# Side-chain swaps in a 69-residue minibinder against an anti-sigma factor antagonist

## Sequences and site

The target was an anti-sigma factor antagonist from Thermoleophilia, or possibly one domain of it. Such proteins help control transcription by binding anti-sigma factors.

Target sequence: MALNVSSERRGDVLVLALTGELDIYTVPSFRETVDRLAKDEPGIMLDLEAVSLIDSSGLGALVSLANQVGERDGQLGLLCPQQSLRRVFEITGLRRAFTFGTTFDELTAAMDRTREGTSNPA

Starting binder sequence: SSAREKVQRALRLLRENGVDVSGFDEEKLVEKFEENADSGYRLLFEQLKKVMPGSLALKFIARIIQMPD

A model of the two together, with the target as the first chain:
């Protein structure tokens, strides 16, 4: 079981592309890698296209990351083209914990809307 | 049917992991999966939460959703 994380800047966001499994065995290295690469980034996009499995530890790690990023007024977006992964978030009730898109452009637009809504709370 | 096969595979996985599924409404699950997959998984998650803590139910439902066809 392995997870590879690569990074690329696209505009104002740091894109972290994950490949493999995000689970109890890989969560610790995922946390360390994200802390090293994206600790001070105002916009982070996790690309989940090549993620083959996410277990409950992986889901918890993503929730923790979203909270950490939100605490520093940053934004986290999940690029999630796979229907089966999106279904996990929807059914478990975690869909609302994150900003999602199925393409880079869709996710960018969704992150822009979330930032505008946060800066203008009702 | 595809819906019944999904339900039977999910129940088999749960039984293999020691979960008592005798109270699960298999025919209702099949009906919901025939409507659409999300309805089926939602009902299954609700039934799981009746027999185990929510954190364990989350582990099982995430695993079941990601089972290969």
């Amino acid at each position: 079981m392995a997870l590879n994380v690569s990074s690329e800047r696209r505009g104002d966001v740091l894109v972290l592309a994950l490949t493999g499994e995000l689970d109890i065995y890989t969560v610790p290295s995922f946390r360390e890698t994200v802390d090293r690469l994206a600790k001070d980034e105002p916009g982070i996009m996790l690309d989940l296209e090549a993620v083959s499995l996410i277990d409950s530890s992986g889901l918890g790690a993503l929730v923790s990351l979203a909270n950490q990023v939100g605490e520093r007024d940053g934004q986290l977006g999940l690029l999630c083209p796979q229907q089966s992964l999106r279904r996990v978030f929807e059914i478990t009730g975690l869909r609302r914990a994150f900003t999602f898109g199925t393409t880079f452009d869709e996710l960018t637009a969704a992150m822009d809307r979330t930032r505008e809504g946060t800066s203008n709370p009702a | 049917s595809s819906a019944r096969e999904k339900v039977q595979r999910a129940l088999r996985l749960l039984r293999e992991n020691g979960v008592d599924v005798s109270g699960f409404d298999e025919e209702k699950l099949v009906e919901k999966f025939e409507e659409n997959a999300d309805s089926g998984y939602r009902l299954l998650f609700e039934q799981l939460k009746k027999v185990m803590p929510g954190s364990l139910a989350l582990k099982f439902i995430a695993r079941i959703i990601q089972m290969p066809d």

Structures and binding outcomes alike were computed here; none was measured, and whether any design really binds is unknown.

The site on the target combined a loop, Ser52 to Asp55, with helical residues including Ser56, Leu59, Ser84, Leu85, Arg87, Val88, Glu90, Ile91 and Thr92. It was largely hydrophobic, with a positive charge at Arg87 and a negative one at Glu90.

The starting binder met it with two helices. On helix 3, Asp38 formed a salt bridge with target Arg87 and Arg42 one with target Glu90, while Tyr41 and Phe45 covered Ile91 and its neighbors. On helix 4, Leu58 lay against Ser56 and Thr92, Ile65 against Arg87, Val88 and Ile91, and Gln66 against Leu53 and Val88, with a side-chain hydrogen bond to the backbone of Ile54.

Each candidate below carried swaps made on the reference, the best design so far. A candidate predicted to bind better became the new reference; otherwise its swaps were dropped.

## Ala10→Tyr and Ala62→Val

Ala10, on helix 1, had no lasting contact with the target. Ala62, on helix 4, only grazed target Val88. This candidate was predicted to bind better than the starting design, and both swaps were carried forward. Val62 now lay against target Asp55 and Val88, while Tyr10 still met nothing on the target. Gln66 lost its contact with Leu53. The larger hydrophobic side chain at 62 probably helped by filling space beside Val88, although the share due to Tyr10 is unknown.

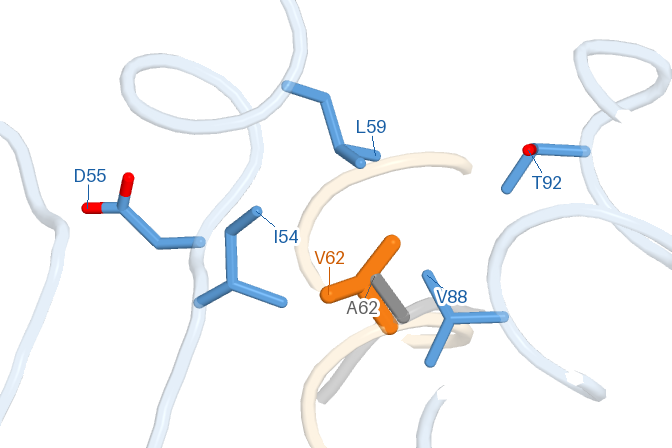
Ala62→Val in the first candidate, with the old side chain gray, the new one orange and target residues, including Asp55 and Val88, blue. Each close-up shows one of several predicted models, with close polar atoms joined by dashes; some don't hold up in repeat predictions, and the text doesn't count them.

## Tyr41→Phe and Ile65→Val

Tyr41, on helix 3, covered target Arg87 and Ile91. Ile65, on helix 4, touched Arg87, Val88 and Ile91. The predicted effect of the paired swaps was negative, so the reference stayed as it was. Both new residues kept the same contact partners, so the contacts alone don't explain the loss. Each swap did remove something small, a hydroxyl at 41 and some hydrophobic bulk at 65, and either may have mattered.

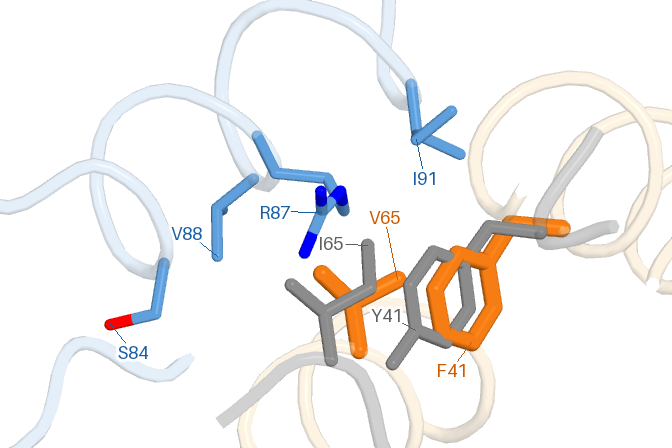
Tyr41→Phe and Ile65→Val, drawn with target Ser84, Arg87, Val88 and Ile91.

## Ala37→Lys and Gln66→Leu

Ala37, on helix 3, made slight contact with target Arg87. Gln66 held the Ile54 backbone through its side-chain hydrogen bond and also lay against Ile54 and Val88. With both swapped, the candidate was predicted to bind far worse and was set aside. Lys37 placed a second positive charge near Arg87. Leu66 touched Leu53, Ser84 and Val88 but could not replace the hydrogen bond, and Val62 lost its contact with Asp55. Charge repulsion and the missing polar contact are both likely causes, which this pairing can't separate.

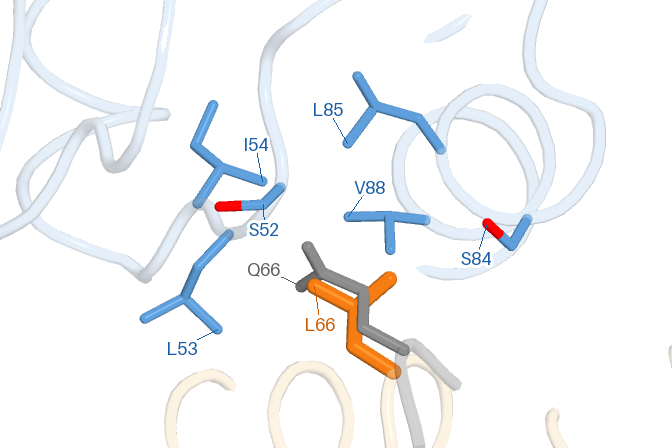
Gln66→Leu, drawn with the target loop Ser52 to Ile54 and with Ser84, Leu85 and Val88.

## Tyr41→Phe and Met67→Lys

Tyr41→Phe came up again, this time beside a swap at Met67, a loop residue with no lasting target contact. Tyr41 still covered Arg87 and Ile91 in the reference. A large drop in binding was predicted, and neither swap was kept. Phe41 again reached the same two target residues, and Lys67 found no partner. The contacts don't account for so large a loss. Since Phe41 also featured in the milder loss beside Val65, Lys67 may have added to the harm here.

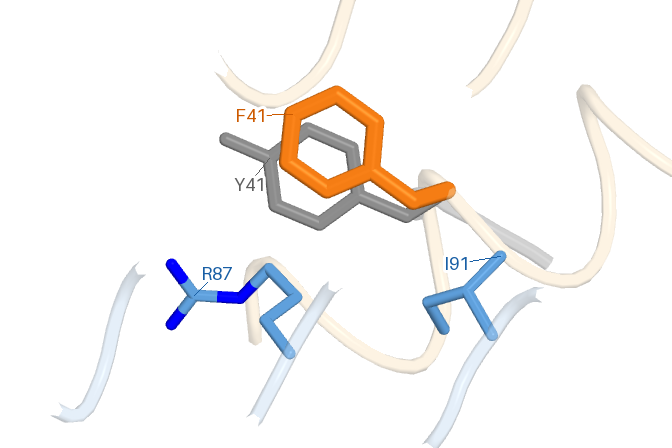
Tyr41→Phe, drawn with target Arg87 and Ile91.

## Leu58→Arg and Ile61→His

Both positions lie on helix 4. Leu58 rested on target Ser56 and Thr92, and Ile61 brushed Ile91. Swapping both for polar side chains gave a candidate predicted to bind far worse, and the reference was retained. The model did not place either new residue reliably, so no new contacts can be read. A plausible reason is that a charged Arg and a polar His suit this hydrophobic stretch poorly, though their effects can't be told apart.

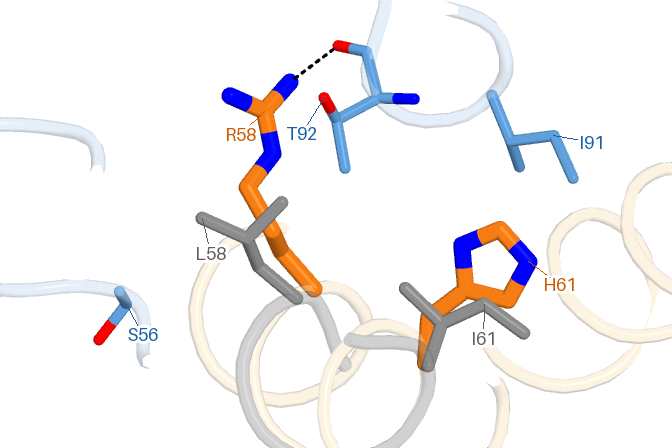
Leu58→Arg and Ile61→His, drawn with target Ser56, Ile91 and Thr92.

## Ala37→Leu, Leu48→Met and Leu58→Met

Ala37 still made only slight contact with target Arg87, Leu48 on helix 3 had no lasting target contact, and Leu58 lay against Ser56 and Thr92. The three swaps together were predicted to improve binding, and all became part of the reference. Leu37 now rested firmly on Arg87. Met58 kept Thr92 but gave up Ser56, and Met48 remained without a target partner. The added hydrophobic contact at 37 is the likeliest source of the gain, but no candidate tested it alone.

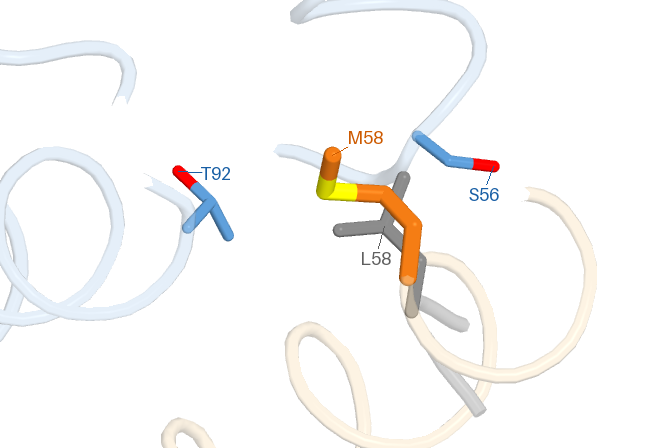
Leu58→Met, drawn with target Ser56 and Thr92.

## Leu37→Gln and Phe45→Met

In the updated reference, Leu37 lay on target Arg87 and Phe45, also on helix 3, on Ile91. This candidate was predicted to bind worse, and both swaps were dropped. Gln37 only skimmed Arg87, Met45 had no lasting target contact, and Gln66 lost its packing against Ile54. The loss fits the weaker hydrophobic cover at both positions, with no way to say which counted more.

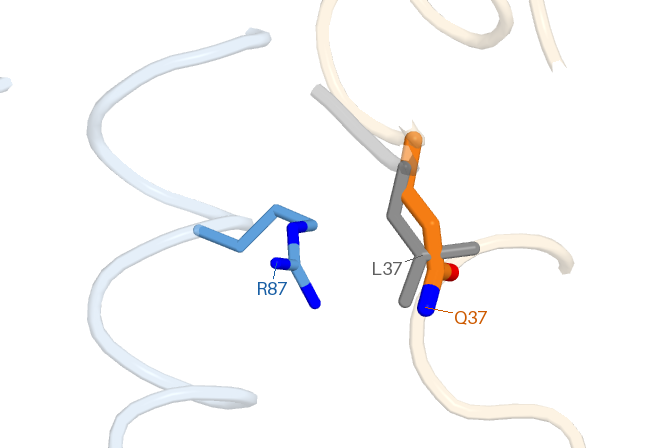
Leu37→Gln, drawn with target Arg87.

## Met58→Ser and Gln66→Val

Met58 covered target Thr92. Gln66 kept its hydrogen bond to the Ile54 backbone and its contacts with Ile54 and Val88. The predicted effect of replacing both was strongly negative, leaving the reference in place. Neither new side chain could be positioned with confidence. Ser58 is smaller and more polar than Met, and Val66 has no side-chain group able to form the old hydrogen bond; either change could have contributed.

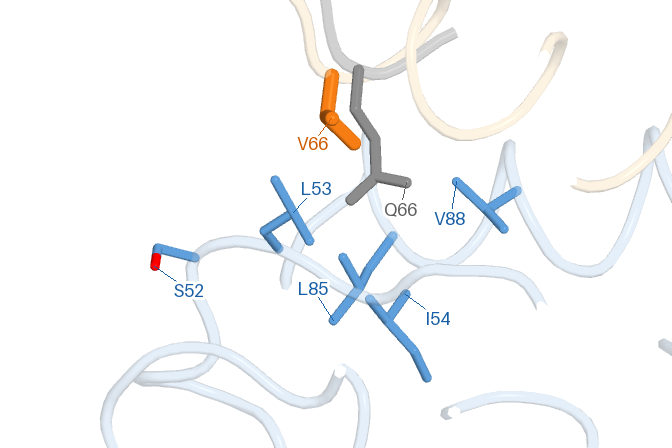
Met58→Ser was paired with the swap shown here, Gln66→Val, drawn with target Ser52, Leu53, Ile54, Leu85 and Val88.

## Tyr41→Met and Val62→Asn

Tyr41 lay across target Arg87 and Ile91, and Val62 against Asp55 and Val88. The candidate with Met41 and Asn62 was predicted to bind much worse than the reference, which therefore stood. The modelled placement of both residues was too uncertain to interpret. Asn62 would set a polar group beside Val88, and Met41 lacks the aromatic ring of Tyr, so both swaps are suspects.

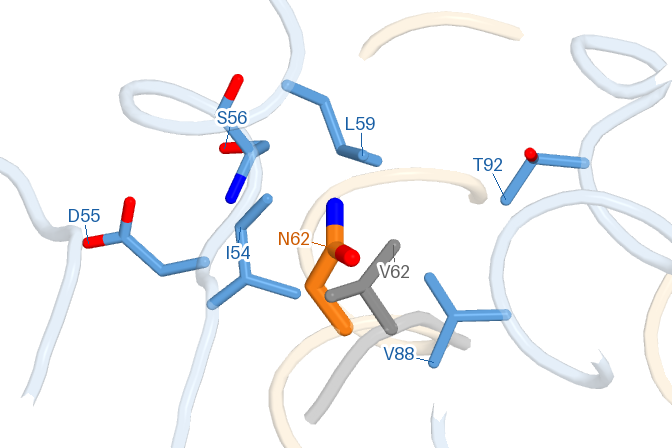
Val62→Asn, laid onto the earlier design's pose, with target residues including Ile54, Asp55, Leu59 and Val88.

## Leu37→Glu and Asp38→Glu

Leu37 rested on target Arg87. Its neighbor Asp38 formed a salt bridge with the same Arg87 and also touched Ile91. Placing Glu at both positions was predicted to weaken binding, so the reference was unchanged. Glu37 did gain a salt bridge with Arg87, but Glu38 lost the original one and merely grazed Arg87 and Ile91. The new charge pair seems to have replaced the old one rather than added to it, at the cost of the hydrophobic contact from Leu37.

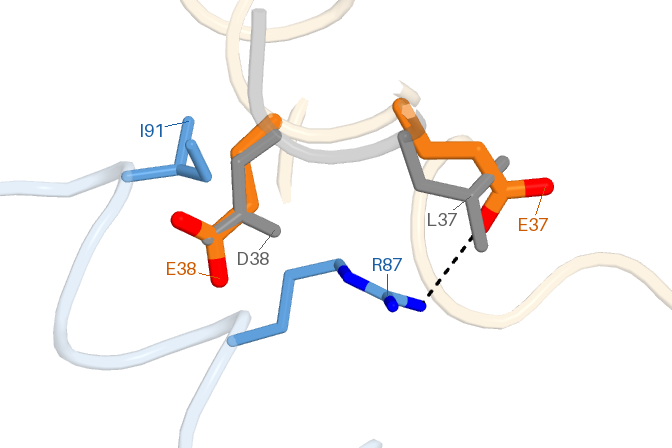
Leu37→Glu and Asp38→Glu, drawn with target Arg87 and Ile91.

## Phe24→Ile and Pro53→Ser

Both residues sit in binder loops, and neither had a lasting target contact. The predicted effect was neutral, and the reference was kept. Ile24 and Ser53 also stayed clear of the target, which is consistent with the lack of change.

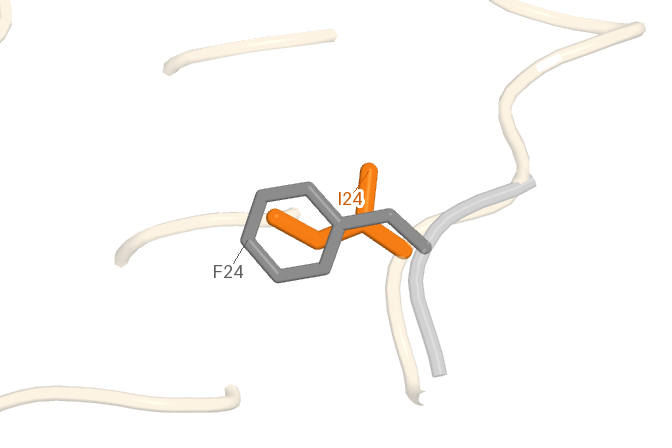
Phe24→Ile, with no target residue close enough to be drawn.

## Leu37→Arg, Met58→Asp and Ile65→Arg

These swaps put charges at three contact positions. Leu37 had lain on target Arg87, Met58 on Thr92, and Ile65 on Arg87, Val88 and Ile91. Predicted binding fell sharply, and all three were discarded. None of the new side chains had a dependable modelled position. Two added Arg residues near target Arg87 would be expected to repel it, and Asp58 replaced a hydrophobic contact with a charge, but the three effects can't be separated.

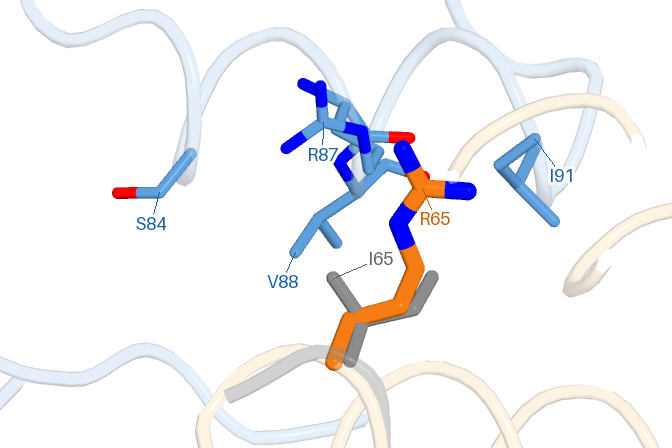
Ile65→Arg, laid onto the earlier design's pose, with target Ser84, Arg87, Val88 and Ile91.

## Asp38→Gln and Gln66→His

Asp38 supplied the salt bridge to target Arg87 and touched Ile91. Gln66 supplied the hydrogen bond to the Ile54 backbone and lay against Ile54 and Val88. The candidate was predicted to bind far worse, and the reference held. The model gave no reliable placement for Gln38 or His66. Gln is uncharged and cannot form the salt bridge, which probably hurt; the part played by His66 is unclear.

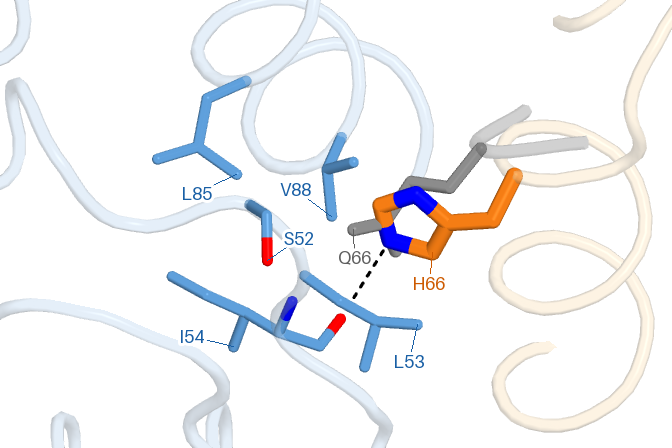
Gln66→His, drawn with target Ser52, Leu53, Ile54, Leu85 and Val88.

## Leu11→Phe and Leu56→Arg

Leu11 on helix 1 and Leu56 on helix 4 had no lasting target contact. Swapping them left predicted binding essentially level, and the reference was not replaced. Phe11 and Arg56 likewise stayed away from the target, in keeping with the flat result.

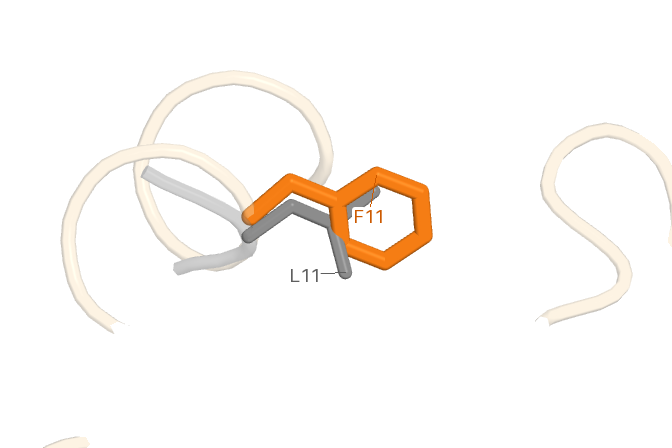
Leu11→Phe, with no target residue close enough to be drawn.

## Gln8→Glu and Phe45→Leu

Gln8, on helix 1, did not meet the target, while Phe45 lay against target Ile91. Predicted binding was about the same as the reference, which was kept. Glu8 gained no target contact, and Leu45 touched Ile91 only faintly. Leu is still hydrophobic, which may be why the thinner contact cost so little.

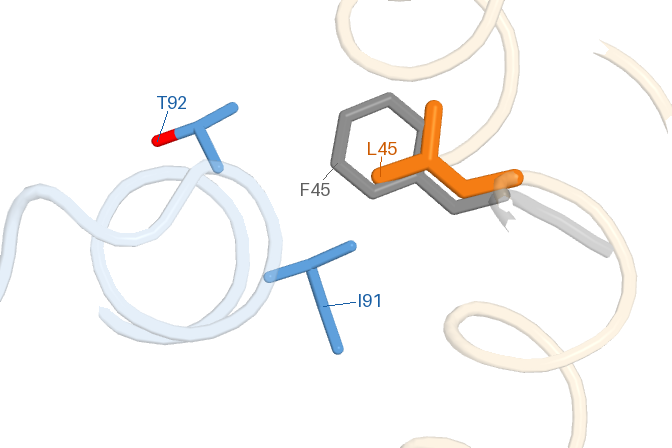
Phe45→Leu beside Gln8→Glu, drawn with target Ile91 and Thr92.

## Tyr41→Gln, Met58→Arg and Ile65→Leu

Tyr41 covered target Arg87 and Ile91, Met58 covered Thr92, and Ile65 reached Arg87, Val88 and Ile91. Together the swaps were predicted to be heavily damaging, and the reference remained. No new side chain was placed with confidence. Polar Gln41 and charged Arg58 both replaced hydrophobic contact, a likely source of trouble, while the effect of the gentler Ile65→Leu can't be isolated.

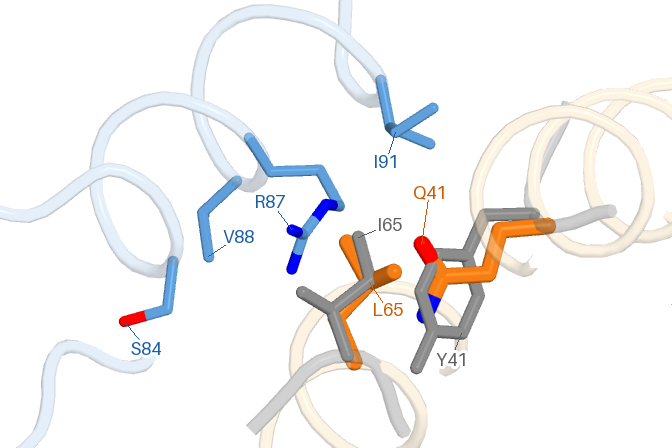
Tyr41→Gln and Ile65→Leu, drawn with target Ser84, Arg87, Val88 and Ile91.

## Leu37→Trp and Met58→Leu

Leu37 rested on target Arg87 and Met58 on Thr92. This candidate was predicted to bind worse, and neither swap was adopted. Trp37 still lay on Arg87, and Leu58 regained Ser56 alongside Thr92. No contact was lost at either position, so the contacts don't explain the result. The bulk of Trp may be awkward at 37, but that is only a guess.

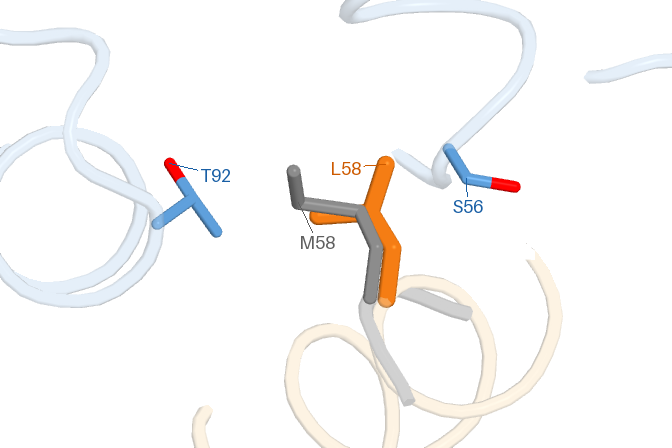
Met58→Leu, drawn with target Ser56 and Thr92.

## Phe45→Leu and Ser55→Ala

Phe45→Leu returned with a different partner, Ser55, a helix 4 residue with no lasting target contact. Phe45 again lay on target Ile91 in the reference. Little or no change was predicted, and the reference stayed. Leu45 once more met Ile91 only lightly, and Ala55 touched nothing on the target. With two different partners, then, Leu at 45 was close to neutral.

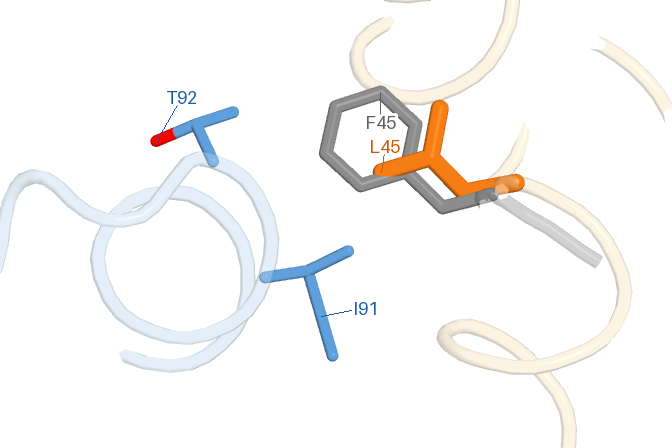
Phe45→Leu beside Ser55→Ala, drawn with target Ile91 and Thr92.

## Leu37→Val, Tyr41→Leu and Arg42→Ala

All three positions lie on helix 3. Leu37 lay on target Arg87, Tyr41 on Arg87 and Ile91, and Arg42 joined a salt bridge to Glu90 with contact to Ile91. The predicted effect of the triple swap was negative, and the reference was kept. Val37 and Leu41 held their old partners, but Ala42 only skimmed Ile91 and lost the salt bridge. That lost charge pair is the clearest likely cause, though the other two swaps may have contributed.

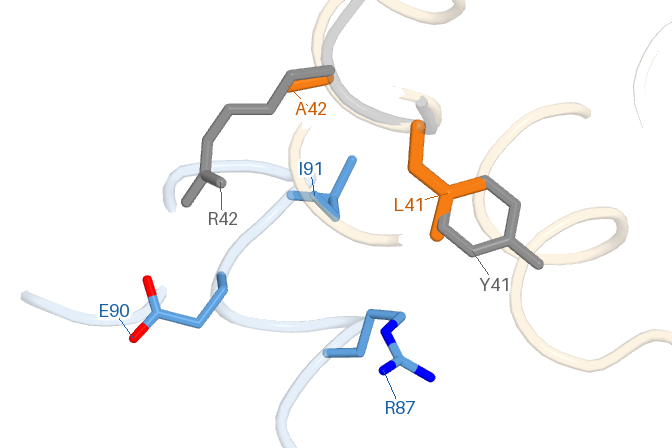
Tyr41→Leu and Arg42→Ala, drawn with target Arg87, Glu90 and Ile91.

## The final design

The best design overall was the reference that came from the candidate with Leu37, Met48 and Met58. It differed from the start by Ala10→Tyr, Ala37→Leu, Leu48→Met, Leu58→Met and Ala62→Val, and was predicted to bind far better than the start.

Final binder sequence: SSAREKVQRYLRLLRENGVDVSGFDEEKLVEKFEENLDSGYRLLFEQMKKVMPGSLAMKFIVRIIQMPD

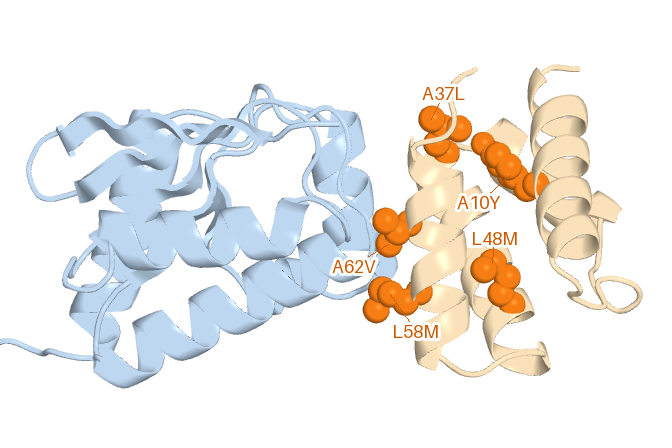
The whole final complex, with the target pale blue, the binder pale orange and the side chains that differ from the start as orange spheres.

## What this target wants from a binder

The predictions favor a two-helix surface that is mostly hydrophobic, with a few well-matched polar contacts. On helix 3, Asp38 answers target Arg87 and Arg42 answers Glu90; every candidate that lost either salt bridge was predicted to bind worse, always with other swaps present. Leu is favored at 37, over Arg87. Lys, Arg, Gln, Glu, Trp and Val there all appeared in losing combinations, and extra positive charge looks especially risky. Tyr is favored at 41, where even Phe appeared only in weaker candidates. Position 45 is more forgiving: Phe and Leu were predicted to be nearly equal.

On helix 4, the predictions favor Met or Leu at 58, near Thr92, and advise against Ser, Asp or Arg. Val suits 62, beside Val88, and Ile suits 65, against Arg87, Val88 and Ile91. Gln66 deserves particular care, since its side chain bonds to the Ile54 backbone and Leu, Val and His all coincided with large predicted losses.

Most of these lessons rest on combined swaps, so the weight of any single position remains uncertain. Away from the interface, several swaps were nearly neutral, but Met67→Lys, in a large predicted loss, is a reminder that a position without target contact isn't automatically free to change.